# Side-chain replacements in a minibinder against Bm3R1

A binder at this site must cover nonpolar helical surfaces while also accommodating the polar and charged groups among them. The target is the HTH-type transcriptional repressor Bm3R1 from Actinomycetes. All structures and outcomes described here are computed rather than measured, and real binding may differ.

Target sequence: MSDRVSRRRARTRERIFTEAMRLFAERGFDAVTVADITEAADIGKGTFFTHFPSKRDVFRYLGEQVVRVVLDADVGDGTAEERLRRMLDAAADWLEAHPEPARQMVKARSFNLSLDLGSENQKRFNAAVADILAAGRSSGELRDDVPLGAAALAVQCGYYACVMTWAAHPDGETLRDRLATSLDIILNGLK

Starting binder: MSREELKRMLEKAIRILGNPALGYAAVVFILMNLDEDFDFDDLEMLQEIAKEIAEEAHRRRNQ

Here is the predicted structure of the unmutated complex.
């Protein structure tokens, strides 16, 4: 029963996102209304707002999918550096395979670092990063005089900046290379 | 923002916070949340500057 309801909810969220991205690509973000999206997705307006508080919040789905992939990539073995690199590589692989939503988010200026870091999905990502960093401190790989929460936040800020700059400049460096550089910068301060 | 201004900002943040990782994160946060004229080119330039600072610190430790 609850598994069936969860699958229906997930399919509905995906349908809303898919139709919204298609409409944004065809007409531009500003020209598309919630009503346009609900008509295309064959849902009621109340159903839309159950899933997303606003048109801009449809981009939260992008973050939801990336965080799922990132968390699934951490199998728990290796150094803190190896575990973090594996997580960031998984994010890069997924985003590079699905680049258009991030491009739409940047074009629409529909991002806010402080609000996004406060989301439940980003809190889960942060907690996973903090756990990895804590293990690295316990093993002696990482220094123990940097507050754990601040170190995890630094990893997330670097990640977020890389995704946004990559989405804004897709002809430049790959996201994988940008994230590798960001991690090297961060670890220089944590080792 | 000019490269020199951004480098000065990053160096100051590192000095105030006492850590290059924390300084880098602080400037990312400032640019993305507090700068109305925020430009993605500034974030790319920040990463380049941070990489140079990290590489220079590594060279100094190897002397």
């Amino acid at each position: 029963m609850s598994d069936r309801v969860s699958r229906r909810r997930a399919r509905t969220r995906e349908r809303i996102f898919t139709e919204a991205m298609r409409l944004f690509a065809e007409r531009g973000f500003d020209a598309v209304t919630v009503a346009d999206i609900t008509e295309a997705a064959d849902i009621g307006k109340g159903t839309f707002f159950t899933h997303f508080p606003s048109k801009r919040d449809v981009f939260r789905y992008l973050g939801e999918q990336v965080v799922r992939v990132v968390l699934d990539a951490d199998v728990g073995d290796g150094t803190a550096e190896e575990r973090l690199r594996r997580m960031l590589d998984a994010a890069a692989d997924w985003l590079e395979a699905h680049p258009e939503p991030a491009r739409q988010m940047v074009k629409a200026r529909s991002f806010n670092l402080s609000l996004d870091l406060g989301s439940e999905n980003q809190k889960r990502f942060n907690a996973a990063v903090a756990d990895i960093l804590a293990a690295g401190r316990s093993s002696g790989e990482l220094r123990d005089d940097v507050p754990l929460g601040a170190a995890a936040l630094a990893v997330q800020c670097g990640y977020y900046a890389c995704v946004m700059t990559w989405a804004a400049h897709p002809d430049g460096e790959t996201l994988r290379d940008r994230l590798a550089t960001s991690l090297d910068i961060i670890l220089n301060g944590l080792k | 923002m000019s490269r020199e201004e951004l480098k000065r900002m990053l160096e100051k943040a590192i000095r105030i916070l006492g850590n290059p990782a924390l300084g880098y994160a602080a400037v990312v946060f400032i640019l993305m949340n507090l700068d109305e004229d925020f430009d993605f080119d500034d974030l790319e330039m920040l990463q380049e500057i941070a990489k140079e600072i990290a590489e220079e610190a590594h060279r100094r430790r190897n002397q």

The 63-residue binder meets the target mainly through its second and third helices. Every residue numbered above 100 belongs to the target. Each candidate is made from, and compared with, the working design, meaning the best so far.

## Gln47→Leu

Binder Gln47, in helix 3, hydrogen-bonds to the backbone of target Arg178 and rests against Thr181. Swapping in leucine is predicted to leave a far weaker binder. Leu47 only grazes Cys162, Thr165 and Ile185. Although Tyr24 gains contacts, leucine in this setting apparently packs too loosely to repay the lost hydrogen bond.

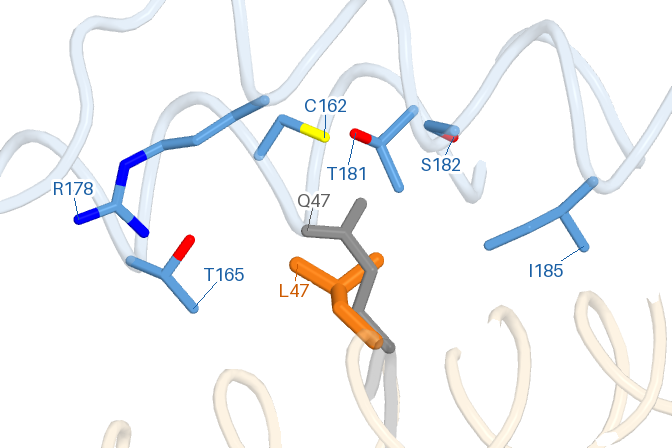
Gln47→Leu near target Arg178, Thr181 and Ile185, with the old side chain gray, the new one orange and target residues blue. These views use one predicted model apiece and draw its polar contacts as dashes; the discussion ignores those that don't recur across predictions.

## Phe40→Arg and Asp41→Pro

In helix 3, Phe40 lies against Val106, Phe111, Met164 and Ala168, while Asp41 hydrogen-bonds to His169. The candidate is a far weaker predicted hit than the working design. No reliable pose emerges. Charge in a nonpolar patch or proline's backbone constraint could be responsible.

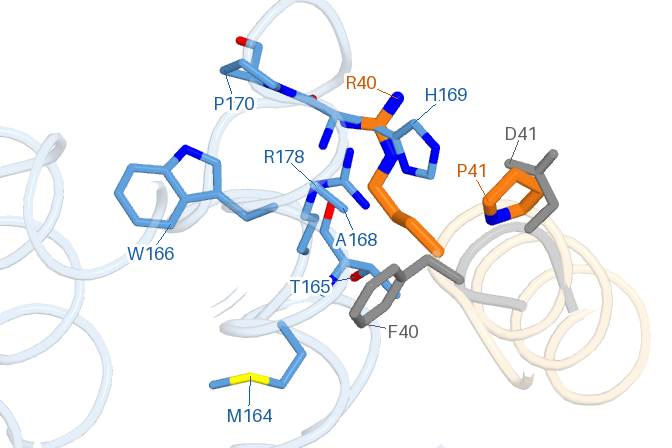
Phe40→Arg and Asp41→Pro, laid onto the earlier pose, near target Met164, Ala168 and His169.

## Met32→Phe and Asp41→Leu

Met32, in helix 2, contacts Phe111, Leu113, Tyr160 and Met164, and Asp41 bonds to His169. With both replacements, the modelled hold on the target loosens. Phe32 keeps methionine's partners and adds Ala161, but Ala25 and Val28 lose some packing, and positions 41 and 44 no longer bond to His169. Either replacement may be responsible.

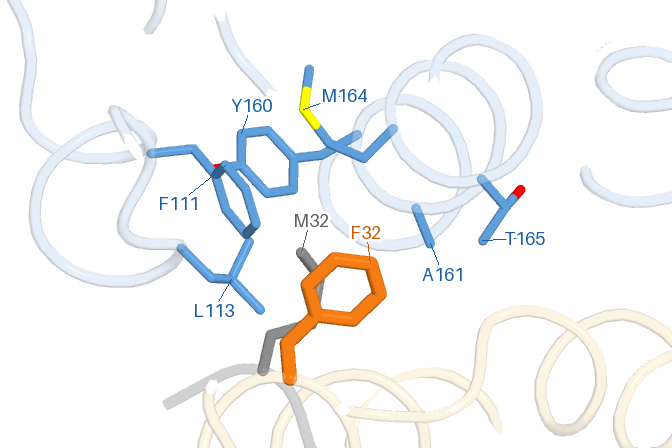
Met32→Phe among target Phe111, Leu113, Tyr160, Ala161 and Met164.

## Asn33→Gln

Asn33, in helix 2, touches Leu113 and hydrogen-bonds to the backbone and side chain of Ser114. The prediction marks the glutamine candidate as probably a worse binder. Gln33 keeps the backbone bond and rests on Ser114 but leaves Leu113, suggesting that the longer amide fits less well.

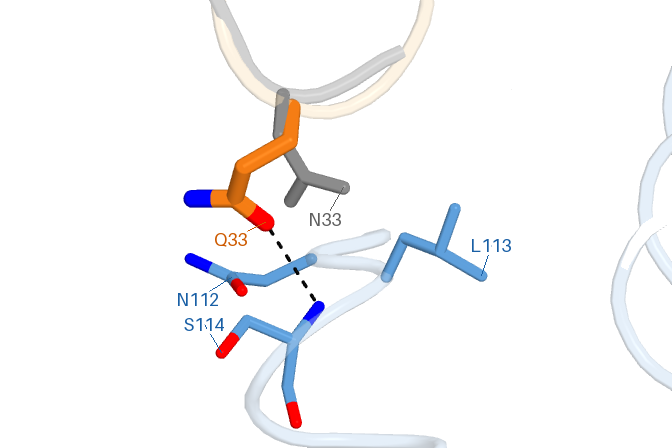
Asn33→Gln beside target Asn112, Leu113 and Ser114.

## Asn33→Tyr

Tyrosine replaces the same asparagine beside Leu113 and Ser114. With it in place, the target is expected to be engaged less well. Tyr33 meets Ser114 without hydrogen bonds, and Gln47 shifts from Arg178 and Thr181 to Thr165. The ring probably cannot reproduce the small amide's fit.

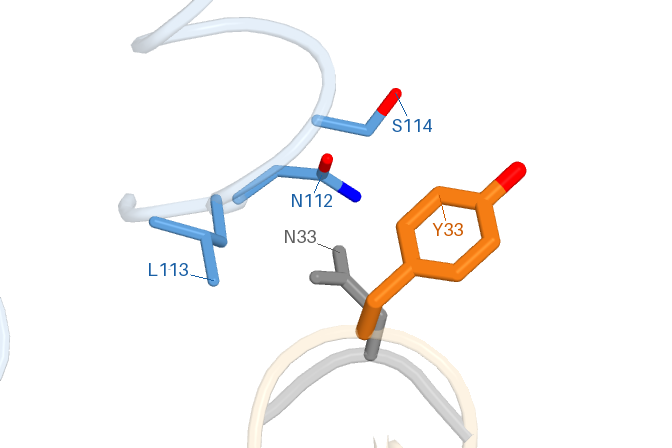
Asn33→Tyr beside target Leu113 and Ser114.

## Leu43→Gln

Leu43, in helix 3, sits against Thr165. Swapping in glutamine is predicted to weaken binding greatly. The candidate cannot be placed reliably, perhaps because an amide is costly to bury where leucine provides nonpolar contact.

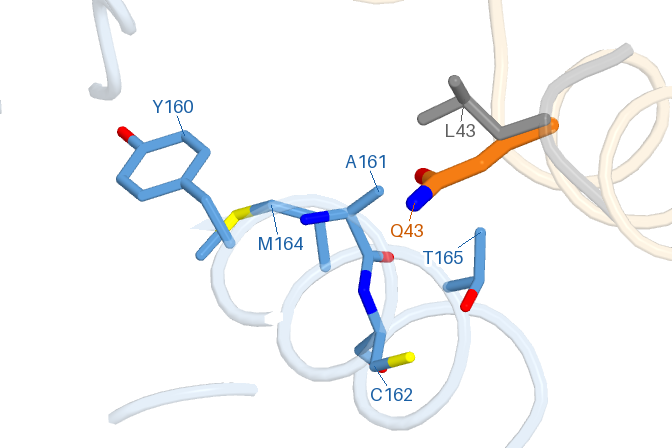
Leu43→Gln, laid onto the earlier pose, near target Ala161, Met164 and Thr165.

## Gln47→Trp

Tryptophan replaces the glutamine that contacts Thr181 and the Arg178 backbone. This candidate is computed to be a much weaker hit. Its position on the target is uncertain, and the indole may be too bulky for this spot.

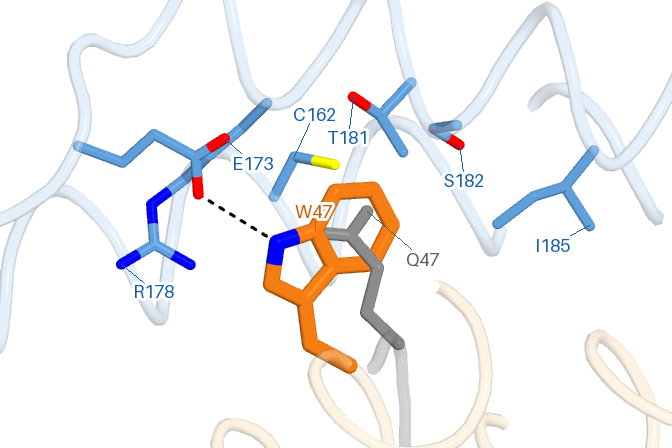
Gln47→Trp near target Arg178, Thr181 and Ser182.

## Glu44→Asp and Ala50→Gly

In helix 3, Glu44 lies against Thr165 and His169, hydrogen-bonds to His169 and forms a salt bridge with Arg178. Ala50 touches Ile185. With both replacements, the predicted hold tightens, and the candidate becomes the working design. Asp44 keeps the polar interactions without the packing, while Gly50 only brushes Ile185. A shorter acid may lose less freedom on binding, but neither replacement is tested alone.

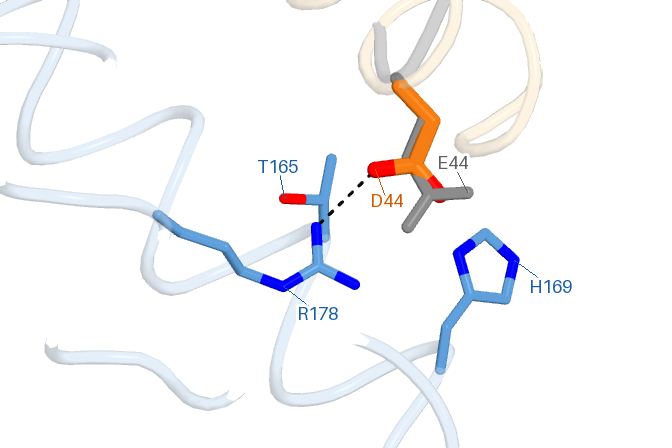
Glu44→Asp near target Thr165, His169 and Arg178.

## Phe29→Lys

Phe29, in helix 2, leans on Leu113. The lysine candidate is predicted to be a better binder and is carried forward. Lys29 reaches both Leu113 and Cys157, although Asn33 loses a hydrogen bond to Ser114. Lysine's flexible hydrocarbon stem may follow this surface better than a rigid ring.

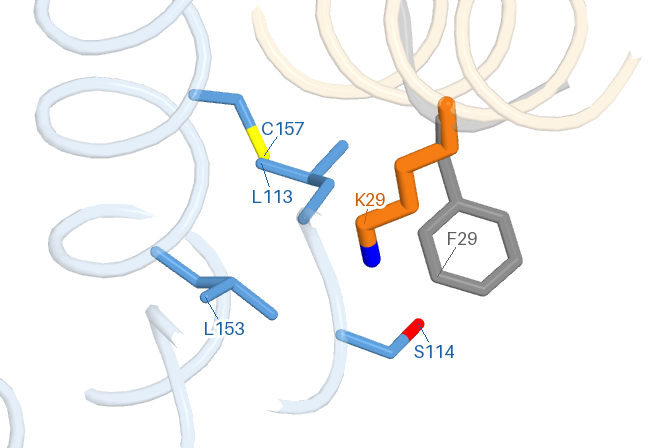
Phe29→Lys near target Leu113, Leu153 and Cys157.

## Phe38→Ile

Phe38, in the loop between helices 2 and 3, contacts Phe111. With isoleucine in place, modelled engagement improves, and the replacement is kept. Ile38 still contacts Phe111, while Ala25 loses Cys157 and Leu43 loses Ala161. These contacts do not explain the gain.

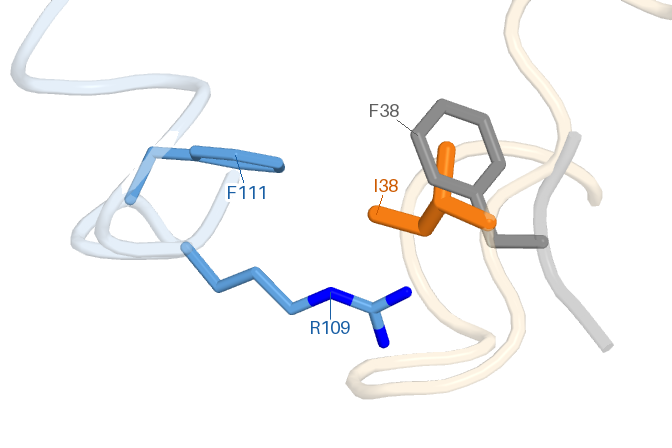
Phe38→Ile beside target Arg109 and Phe111.

## Tyr24→Leu

Tyr24, in helix 2, rests against Ile185. Swapping in leucine is expected to leave a far weaker binder. No dependable pose results, which suggests that a smaller aliphatic group cannot stand in for the phenol ring.

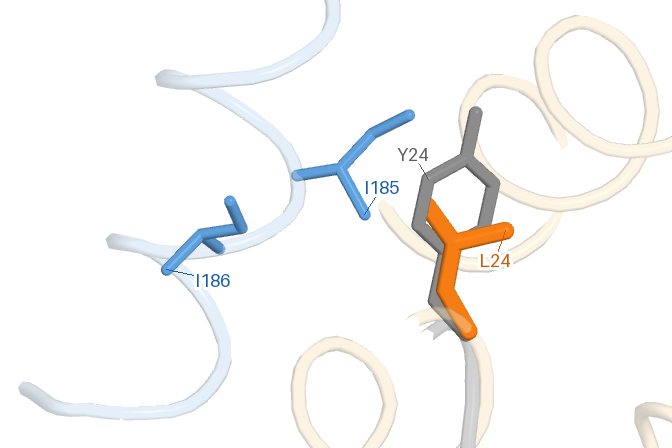
Tyr24→Leu beside target Ile185 and Ile186.

## Asn33→Val and Phe40→Tyr

Asn33 now only skims Leu113 and Ser114, while Phe40 contacts Val106, Phe111, Met164, Thr165 and Ala168. The candidate is a weaker predicted hit. Val33 makes no lasting contact, Tyr40 loses Phe111, and Lys29 loses Leu113. The added hydroxyl may shift the ring, though valine could also contribute.

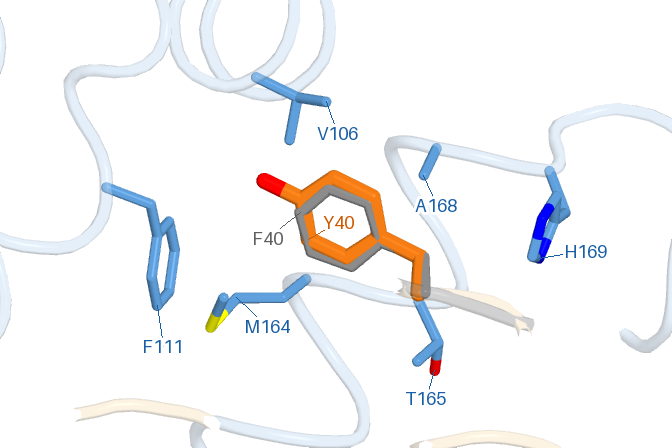
Phe40→Tyr among target Val106, Phe111, Met164 and Ala168.

## Gln47→Leu and Ala54→Ser

Gln47 still contacts Thr181 and the Arg178 backbone, and Ala54, further along helix 3, touches Asn188. With both replacements, the computed hold is about unchanged, and the working design stays. Leu47 now packs against Cys162, Arg178, Thr181 and Ser182, and Ser54 retains Asn188. Fuller packing may offset the lost hydrogen bond, but the contrast with the earlier Leu47 candidate could arise from Ser54 or from the replacements kept since.

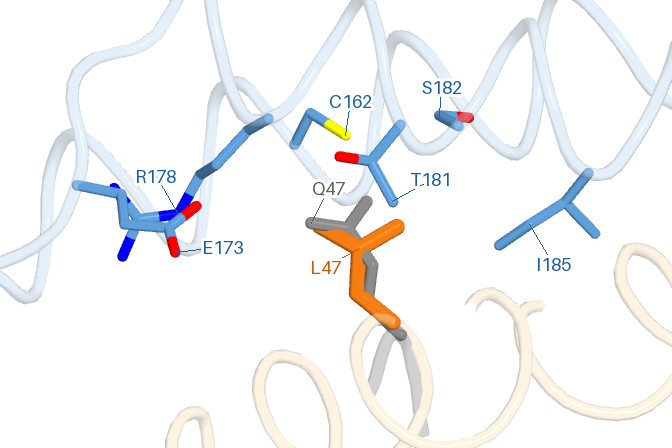
Gln47→Leu among target Cys162, Arg178, Thr181 and Ser182.

## Met32→Val

Met32 spans Phe111, Leu113, Tyr160 and Met164. The prediction marks the valine candidate as probably a far worse binder. Val32 scarcely reaches Met164, and gains elsewhere, including a salt bridge from Asp37 to Arg109, do not compensate. Valine appears too short to fill this hydrophobic patch.

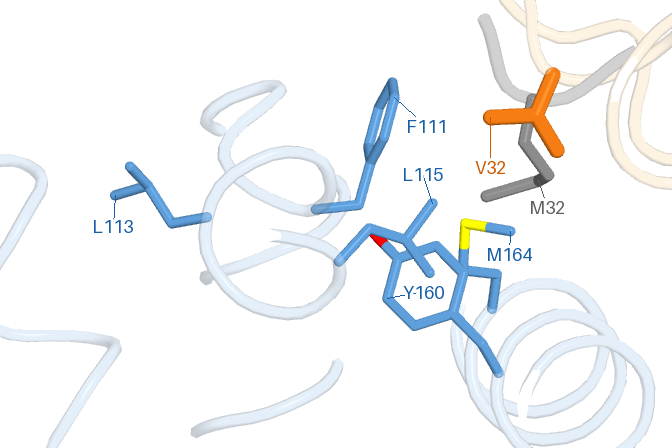
Met32→Val among target Phe111, Leu113, Tyr160 and Met164.

## Ala21→Lys and Glu36→Lys

Ala21, in helix 2, nestles against Ile186, Gly189 and Leu190, and loop residue Glu36 lightly touches Arg109. With both lysines in place, predicted engagement is far poorer. No trustworthy pose is found. Crowding at position 21 and repulsion from Arg109 are both plausible causes.

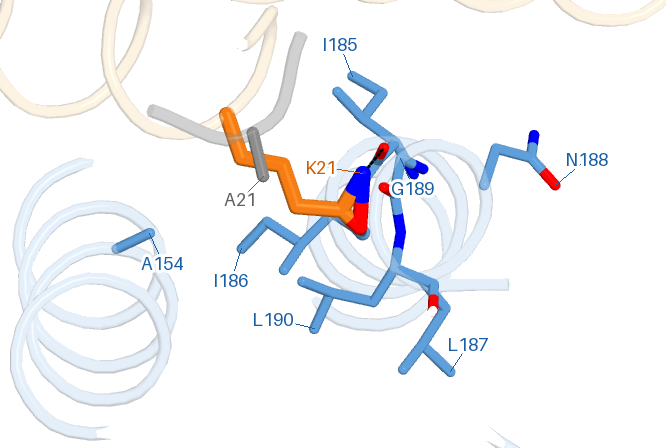
Ala21→Lys near target Ile186, Gly189 and Leu190.

## Met32→Arg

Arginine replaces the methionine lying among Phe111, Leu113, Tyr160 and Met164. The swap is predicted to leave a much weaker binder. There is no reliable pose, probably because arginine, though long enough, brings charge into a nonpolar patch.

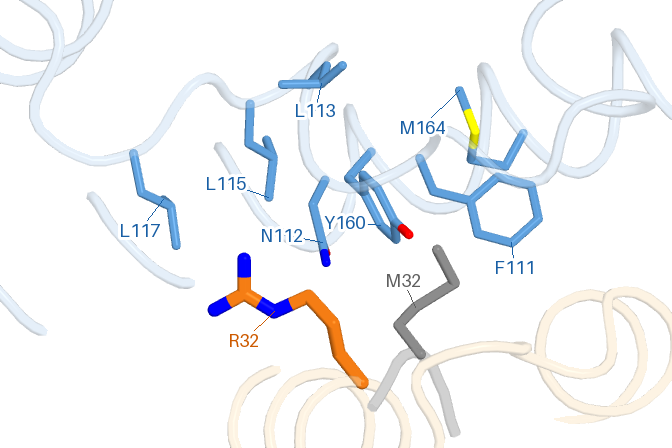
Met32→Arg among target Phe111, Leu113, Tyr160 and Met164.

## Lys29→Val

Lys29 lies along Leu113 and Cys157. The valine candidate is modelled as a far weaker hit. Val29 keeps Leu113 but misses Cys157, while Tyr24 gains contacts. Phenylalanine also misses Cys157, so that reach may matter, as may valine's poorer fit to a helical backbone.

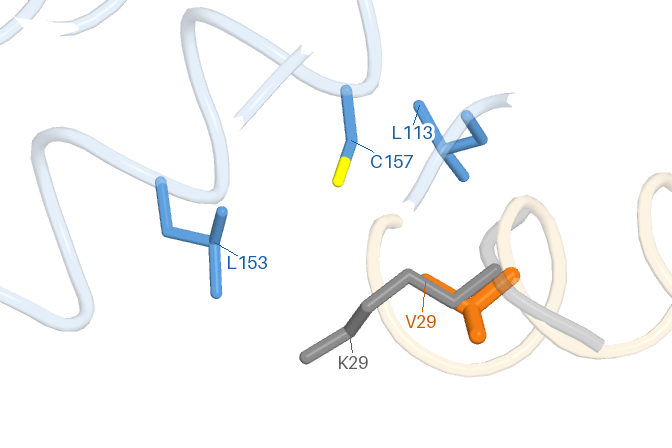
Lys29→Val near target Leu113, Leu153 and Cys157.

## Leu22→His and Asp41→Ser

Leu22, in helix 2, covers Val146 and Ala150, and Asp41 bonds to His169. With both replacements, the predicted hold loosens sharply. The binder's placement is unresolved. A polar ring on a nonpolar surface, loss of the His169 bond, or both could account for this.

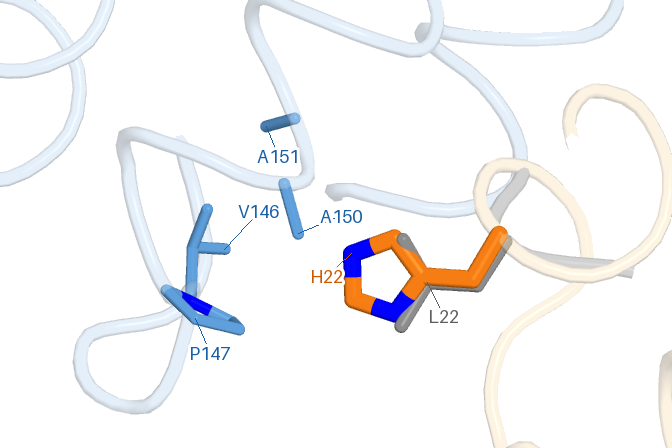
Leu22→His near target Val146 and Ala150.

## The final design and what the site favors

The best design carries Glu44→Asp, Ala50→Gly, Phe29→Lys and Phe38→Ile. It is predicted to bind far better than the starting design, with a confidently modelled interface.

Final sequence: MSREELKRMLEKAIRILGNPALGYAAVVKILMNLDEDIDFDDLDMLQEIGKEIAEEAHRRRNQ

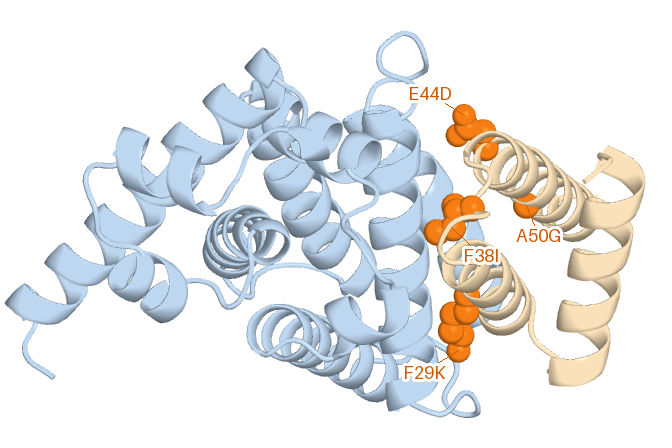
The final complex, with the target pale blue, the binder pale orange and side chains that differ from the start as orange spheres.

The predictions favor a nonpolar center, with binder Met32 and Phe40 against target Phe111 and Met164, Ile38 on Phe111, and Leu43 on Thr165. Position 32 appears to need a long, uncharged side chain, and position 29 a long, flexible one that reaches Cys157. Earlier in helix 2, the favored arrangement has aromatic Tyr24 on Ile185, small Ala21 against Gly189 and nonpolar Leu22 on Val146.

Among polar contacts, the predictions favor Asp44 paired with target His169 and Arg178, and Asp41 bonded to His169. Asparagine remains the preferred residue at 33. Gln47 bonds to the Arg178 backbone, and leucine matches it only in a candidate where it packs closely.

The predictions argue against shortening positions 29 or 32, adding charge at 32, removing the ring at 24, and placing an amide at 43 or tryptophan at 47. Charge at 21 or 40 and polarity at 22 also look unfavorable. The evidence at positions 21, 22, 40, 41 and 44 is less certain, because it comes only from paired replacements.